# Side-chain replacements in a minibinder against Ubiquitin-fold modifier-conjugating enzyme 1

The target was Ubiquitin-fold modifier-conjugating enzyme 1.

Target sequence: MTEGWDTGTKETVRKIPLLSINEGPRDKELWEKRLKEELQALIKYIQINKGTDSDWFTITSNKDGTHWSGKCWYVHELIKYEFDFEFDIPATYPTTAPEIKIPSLDGKTAKMYRGGAICLTVHFKPLWAKNSPRFGIGHAMCLGLAPWMAAEIPHMVDNGVISNDS

Starting binder sequence: QTRRERLARQFQTFFQINIAYLEVLLEQARENGDSEETIREIERLKEIFIDAYLRFLRRLRRQ

The two are predicted to dock like this:
Amino acid sequence: MTEGWDTGTKETVRKIPLLSINEGPRDKELWEKRLKEELQALIKYIQINKGTDSDWFTITSNKDGTHWSGKCWYVHELIKYEFDFEFDIPATYPTTAPEIKIPSLDGKTAKMYRGGAICLTVHFKPLWAKNSPRFGIGHAMCLGLAPWMAAEIPHMVDNGVISNDS
Amino acid sequence: QTRRERLARQFQTFFQINIAYLEVLLEQARENGDSEETIREIERLKEIFIDAYLRFLRRLRRQ
């Protein structure tokens, strides 16, 4: 069923911390503290990916941490597909999960809203709501964006909706 | 050869890490007595990854 996974990998990912501060950008002081928690969890996840040669995204933010953007990669049939992604931190964060956009895919799948916002309403958003404020941006990457790509990119490639070549 | 092997390994590891993290979250949810709904949502996300991983492996064999 789940080939290739092992106990050492589970112990490594167990070190990714959960978050605690239940405030978003509306509270300037607590937002700075929340951002510190966000970076700790996100950096740990990124370090794990780099240490296992599976670095599938890069990410950065604006000065106050309210707009995030990056690149992500998905491999289908040994061809690497690259996408730019972005999201804003919603006013009611962390209660409300971020709305991740991949603008280059806008209109190319039914699992996406206008403007390229990927559809995460079925599984990720309910899970996020049940775990607020414990989940943050790193969790949105691994529990939202990654499974969405795994479910959608192969279909779009197979149907000829996207390609690697010009 | 080495390029193909590295790309395949790199993306196999992508699945392994994310599946492993979902397993950890599932274990924690059970230990904490989280609702059956929460446990089910984690299981559903894990199923998405496992299905995609199996499809990835099948396509890798076909080249």
């Amino acid at each position: 069923m789940t080939e290739g996974w092992d106990t050492g990998t589970k112990e490594t990912v167990r070190k990714i911390p959960l978050l605690s501060i239940n405030e978003g950008p509306r509270d300037k002081e607590l937002w700075e503290k929340r951002l510190k928690e966000e970076l700790q969890a996100l950096i740990k996840y990124i370090q794990i990916n780099k240490g296992t040669d599976s670095d599938w995204f890069t990410i950065t933010s604006n000065k106050d941490g309210t707009h995030w953007s990056g690149k992500c990669w998905y491999v289908h049939e040994l061809i690497k597909y690259e996408f730019d992604f972005e999201f804003d931190i919603p006013a009611t964060y962390p209660t409300t999960a971020p709305e991740i956009k991949i603008p280059s895919l806008d209109g190319k799948t039914a699992k996406m809203y206008r403007g390229g916002a990927i559809c995460l309403t079925v599984h990720f958003k309910p899970l996020w709501a049940k775990n607020s404020p414990r989940f943050g941006i790193g969790h949105a990457m691994c529990l939202g964006l990654a499974p969405w790509m795994a479910a959608e990119i192969p279909h779009m490639v197979d149907n000829g909706v996207i390609s690697n070549d010009s | 050869q080495t390029r193909r092997e590295r790309l395949a390994r790199q993306f196999q590891t992508f699945f392994q890490i994310n599946i492993a993290y979902l397993e950890v979250l599932l274990e924690q949810a059970r230990e904490n007595g989280d609702s059956e709904e929460t446990i089910r949502e984690i299981e559903r996300l894990k199923e998405i990854f496992i299905d995609a991983y199996l499809r990835f492996l099948r396509r890798l064999r076909r080249q």

Every structure and binding outcome here was predicted from a model of the interface, and none was measured.

## Glu41→Asn

Glu41→Asn, in the binder's second helix, was predicted to strengthen binding. The glutamate had rested against the target's His123 and hydrogen-bonded to it, whereas the shorter, neutral asparagine only grazed target residues Val122, His123, Pro126 and Leu127. Lighter contact did not explain the gain, though removing a charge beside this largely nonpolar patch may have lowered the cost of shedding water. The mutant became the working design.

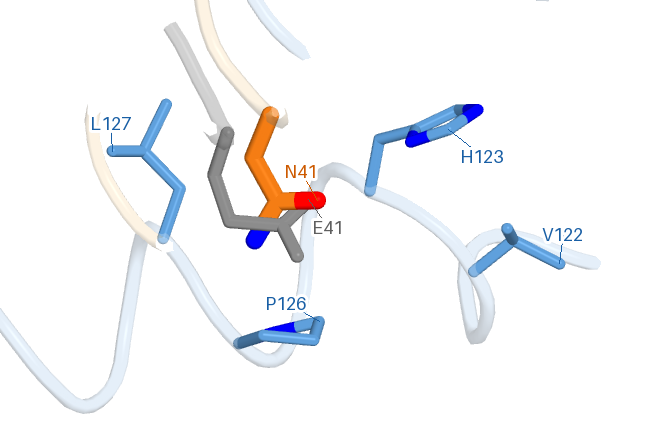
Glu41→Asn near the target's Val122, His123, Pro126 and Leu127, with the old side chain in gray, the new one in orange and target residues in blue. These views use one predicted model apiece and draw its polar contacts as dashes; only those that persist from model to model count as bonds in the text.

## Tyr21→Leu

In the first helix, Tyr21→Leu was predicted to be harmless. The tyrosine had lain against the target's Val13, Ile16, His139, Cys142 and Leu143, with a hydrogen bond to His139. Leucine kept Val13 and Cys142 and reached the target's Tyr45, while binder Leu25 picked up target Phe135. This new packing may have made up for what was lost. With no advantage to the change, Tyr21 stayed.

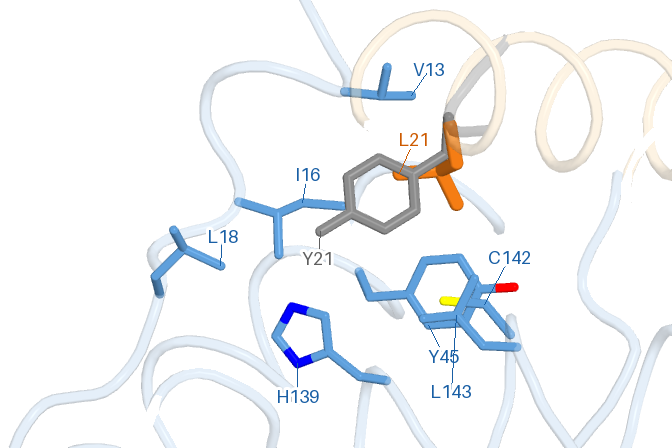
Tyr21→Leu among target residues Val13, Ile16, Tyr45, His139, Cys142 and Leu143.

## Thr13→Gly

The first-helix replacement Thr13→Gly was predicted to boost binding. Threonine had touched the target's Thr52 and Ser54, and glycine, having no side chain, made only faint contact with Ser54. Elsewhere, binder Arg59 took over from binder Leu60 against the target's Leu78. Glycine usually destabilizes a helix, and the contacts offered no clear reason for the benefit, although it may have relieved crowding against the target's loop. It was carried forward alongside Asn41.

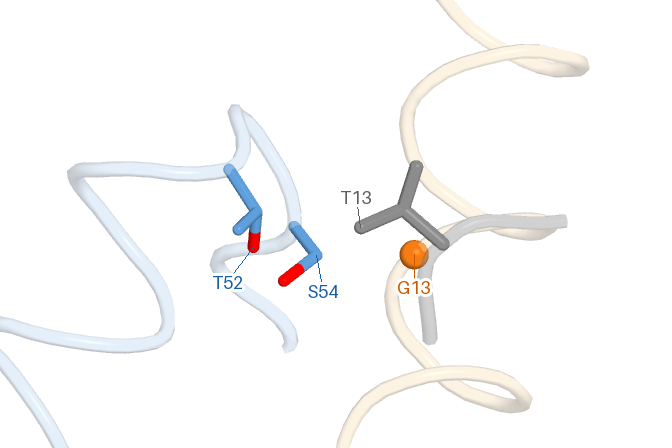
Thr13→Gly beside the target's Thr52 and Ser54.

## Phe11→Gln

Phe11→Gln, also in the first helix, was predicted to be helpful. Glutamine preserved the phenylalanine's packing against the target's Tyr74 and Val75 and added a hydrogen bond to the backbone of Val75. Nearby, binder Leu7 gained contact with target Val75 and Leu78, and binder Gln10 bonded to the backbone of target Asp53. Binder Ile48 and Arg59 lost touch with target Ala150 and Leu78, respectively.

An amide can pair with exposed backbone groups on a strand as a phenyl ring cannot, which plausibly accounted for the gain. Gln11 joined Gly13 and Asn41 in the working design.

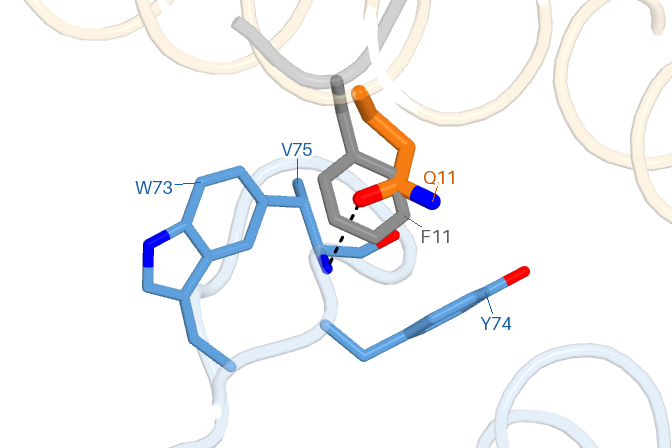
Phe11→Gln with target residues Trp73, Tyr74 and Val75.

## Gln63→Glu

At the binder's C-terminus, Gln63→Glu was predicted to leave binding about the same. Both side chains merely brushed the target's Leu78, so the added negative charge apparently had little to act on. The replacement was not kept.

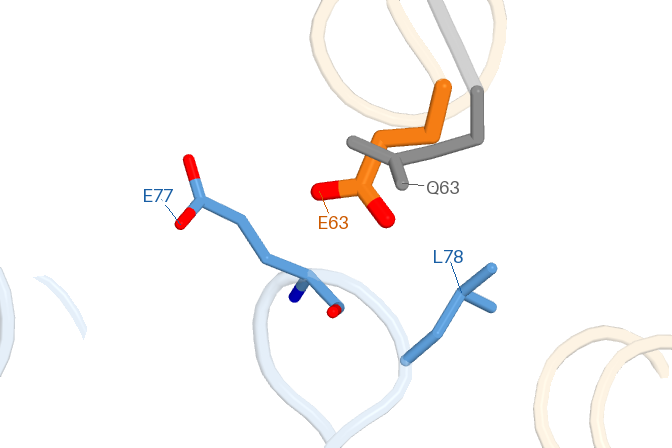
Gln63→Glu near the target's Glu77 and Leu78.

## Arg9→Tyr

The Arg9→Tyr mutant was predicted to bind much like the working design. This first-helix arginine had no stable partner on the target, while tyrosine leaned on the target's Asp53. Contact with target Thr2 also passed from binder Ile50 to binder Tyr53. A ring laid against a charged loop residue probably buried little nonpolar surface, and Arg9 was retained.

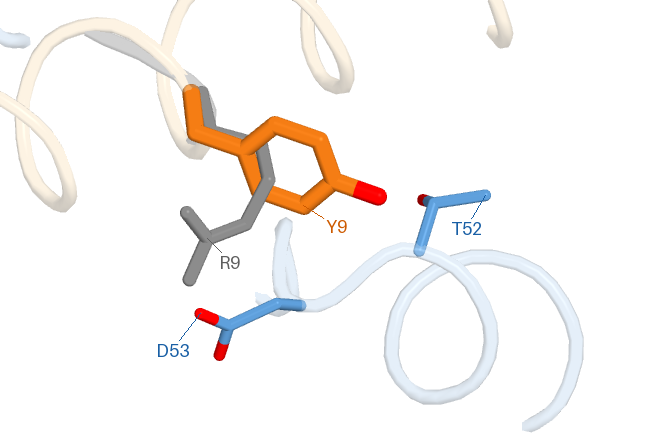
Arg9→Tyr beside target residues Thr52 and Asp53.

## Gln16→Thr

Gln16→Thr was predicted to be neutral. Both residues sat against the target's Trp5 from the first helix, and the mutant added a hydrogen bond to Trp5 through its own backbone. A new hydrogen bond often just replaces one to water, which may be why it brought no clear benefit. The working design kept Gln16.

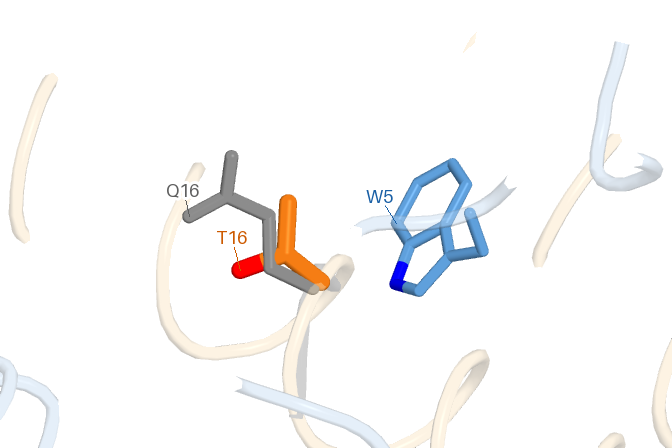
Gln16→Thr next to the target's Trp5.

## Leu25→Arg

Farther along the first helix, Leu25→Arg was predicted to be harmless. Leucine had made hydrophobic contact with the target's Phe135 and Leu143. Arginine instead met target Leu18 and brought its charge close to the similarly charged target Arg134, while binder Tyr21 gained contact with Leu143. The rearranged packing may have offset any repulsion, but the mutant was not adopted.

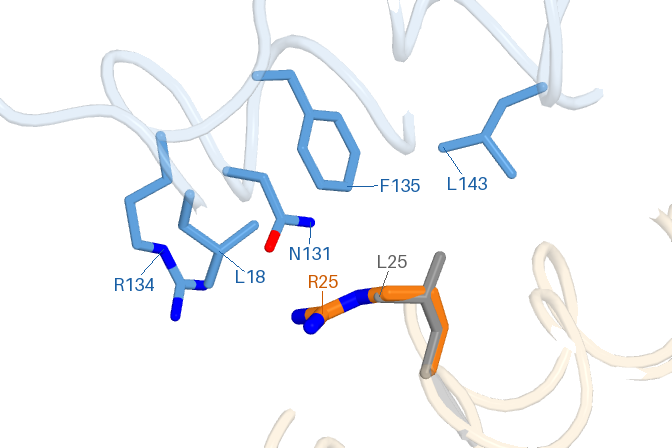
Leu25→Arg among the target's Leu18, Arg134, Phe135 and Leu143.

## Gln10→Arg

Gln10→Arg was predicted neither to strengthen nor to weaken binding. The first-helix glutamine had hydrogen-bonded to the target's Asp53 and Lys80 and rested on Asp53 and Trp73. Arginine retained that packing and the bond to the Asp53 backbone, and formed salt bridges with target Asp53 and Asp55. However, it also lay near the positive Lys80, and binder Leu7 lost target Leu78. Gains and losses seemed to cancel in this patch of mixed charge, so Gln10 remained.

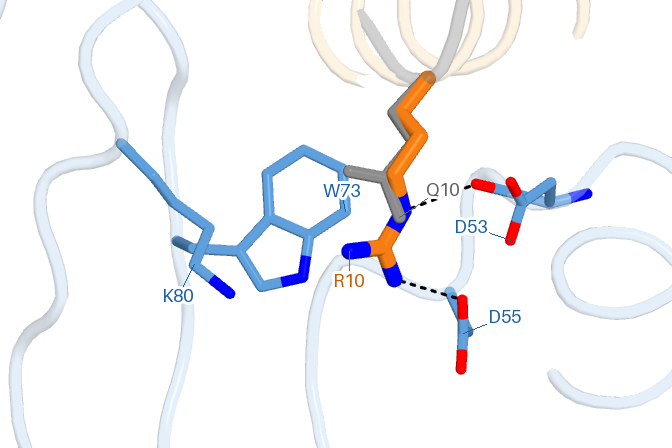
Gln10→Arg with target residues Asp53, Asp55, Trp73 and Lys80.

## Ile17→Thr

Predicted binding was essentially unchanged by Ile17→Thr, in the middle of the first helix. Isoleucine's packing against the target's Ile48 and Thr52 gave way to a hydrogen bond with Thr52. Among other shifts, the backbones of binder Gln10 and Phe14 bonded to target Ser54, while Gln10 lost its hydrogen bonds to target Asp53. This looked like an even trade, and Ile17 was left in place.

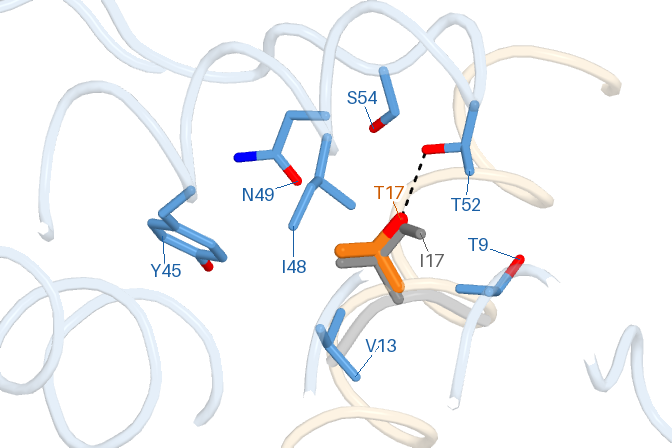
Ile17→Thr near the target's Tyr45, Ile48, Asn49, Thr52 and Ser54.

## Arg6→Lys

Arg6→Lys, near the start of the first helix, was predicted to be harmless. Arginine had formed a salt bridge with the target's Asp53, which lysine hardly reached, and binder Gln10 also lost a hydrogen bond to that aspartate. These polar links may have contributed little, as is common where water competes for them. The working design did not change.

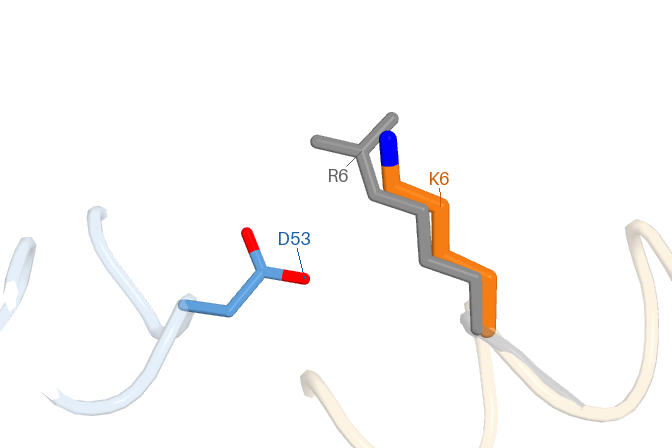
Arg6→Lys beside the target's Asp53.

## Phe49→Met

In the second helix, Phe49→Met was predicted to have little effect. The ring had covered the target's Ala146, Pro147 and Ala150. Methionine held on to Ala146 and Pro147 only, and binder Ile50 slipped away from target Thr2. A flexible hydrophobic chain seemed an adequate substitute on this nonpolar surface, but it was not carried forward.

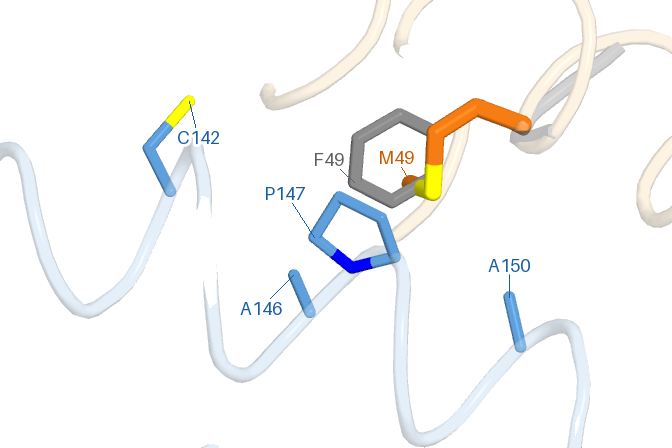
Phe49→Met with target residues Cys142, Ala146, Pro147 and Ala150.

## Leu45→Trp

Leu45→Trp was predicted to diminish binding sharply. From the second helix, leucine had fitted against the target's His123 and Pro147. Tryptophan kept Pro147 and reached target Phe124 and Leu143, but gave up His123. Binder Ile48 also lost Pro147, while binder Ile17 gained target Asn49. The bulky fused rings may have been unable to settle here without disturbing the fit around His123. The mutant was discarded.

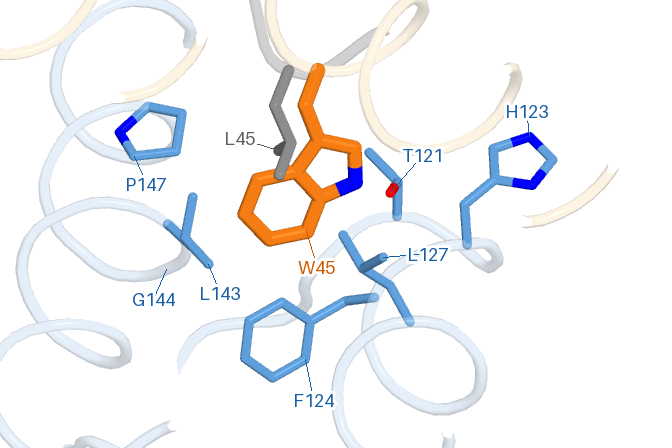
Leu45→Trp among the target's His123, Phe124, Leu143 and Pro147.

## Leu45→Tyr

At the same position, Leu45→Tyr was predicted to be harmless. Tyrosine kept leucine's contacts with the target's His123 and Pro147, added target Phe124, Leu127 and Leu143, and hydrogen-bonded to the Leu143 backbone. Binder Phe15, Asn18 and Tyr21 gained packing too, while binder Leu7 lost target Leu78 and binder Ile48 again lost Pro147.

Both aromatic mutants shared that Ile48 loss, so it could hardly explain tryptophan's penalty alone. Ring shape or the loss of His123 was a likelier cause. Tyrosine's extra contacts gave no net predicted gain, and Leu45 stayed.

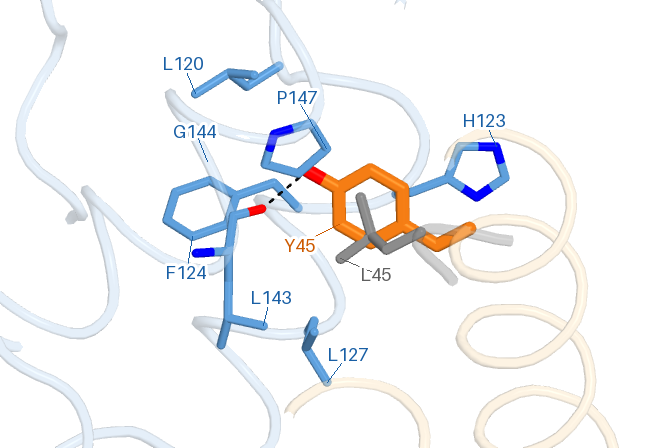
Leu45→Tyr among the target's His123, Phe124, Leu127, Leu143 and Pro147.

## Gln63→Ile

Gln63→Ile was predicted to make no real difference. Where glutamine had only skimmed the target's Leu78, isoleucine nestled against both Glu77 and Leu78. Chain ends tend to be mobile, which may have limited the value of this packing. The replacement was set aside.

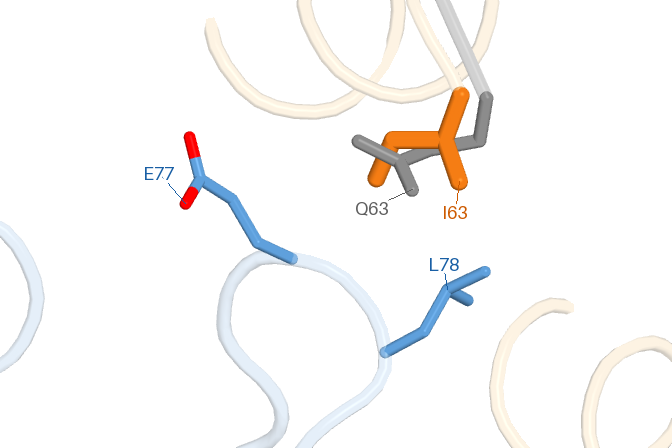
Gln63→Ile beside target residues Glu77 and Leu78.

## Gln12→Tyr

The first-helix replacement Gln12→Tyr was predicted to be neutral. Neither side chain made lasting contact with the target, which probably explained the indifference, although binder Gln10 lost a hydrogen bond to target Asp53. Gln12 was retained.

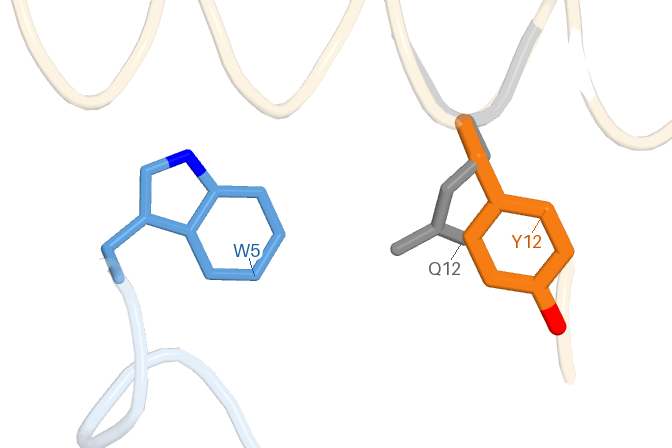
Gln12→Tyr shown with the target's Trp5.

## Arg59→Gln

Late in the second helix, Arg59→Gln was predicted neither to boost nor to diminish binding. Arginine had lain along the target's His76 and Glu77, with a hydrogen bond to His76 and salt bridges to Glu77 and Asp158. Glutamine stayed against Glu77 and bonded to its backbone, while binder Arg55 gained contact with target Pro154. These may have compensated for the lost salt bridges. The working design kept Arg59.

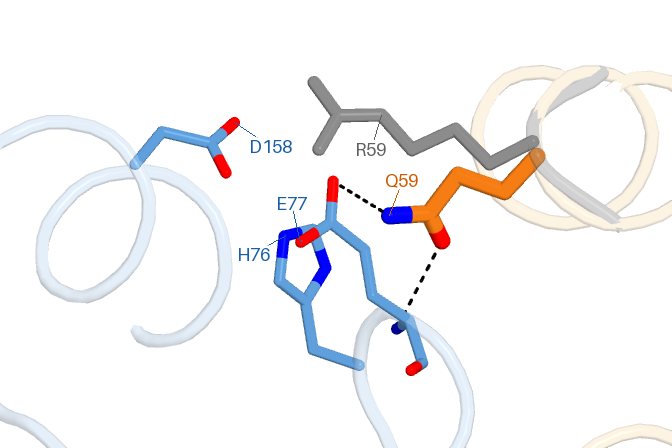
Arg59→Gln near the target's His76, Glu77 and Asp158.

## The resulting design and what the predictions favored

The best design combined Phe11→Gln, Thr13→Gly and Glu41→Asn. It was predicted to bind far better than the starting binder, and its interface was modelled with confidence.

Final binder sequence: QTRRERLARQQQGFFQINIAYLEVLLEQARENGDSEETIRNIERLKEIFIDAYLRFLRRLRRQ

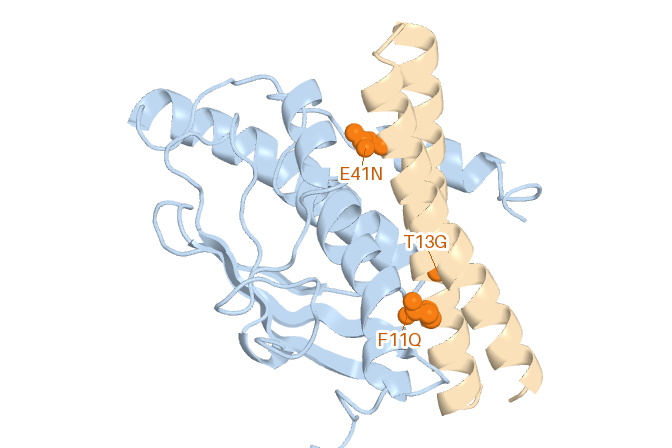
The whole final complex, with the target in pale blue, the binder in pale orange and the side chains that differ from the start as orange spheres.

In the final model, nonpolar side chains carried much of the interface. On the binder's first helix, Phe14 met target Trp56, Tyr74 and Ala146, while binder Tyr21, Leu22 and Leu25 covered the target surface around Val13, Phe135, Cys142 and Leu143. On the second helix, binder Leu45, Ile48 and Phe49 gathered around target Pro147. The predictions accepted leucine or tyrosine at binder positions 21 and 45, and phenylalanine or methionine at 49.

The predicted gains came from smaller, uncharged residues. Binder position 11 favored glutamine, which could both pack against the target's strand and bond to the Val75 backbone. Position 13 favored glycine over threonine opposite target Ser54. Position 41 favored asparagine over glutamate, and in the final model Asn41 did rest against target His123 and hydrogen-bond to it.

The predictions gave no reason to pursue extra salt bridges from binder position 10 or extra packing from positions 9 and 63. The choice they clearly argued against was tryptophan at position 45, next to the target's His123 and Pro147.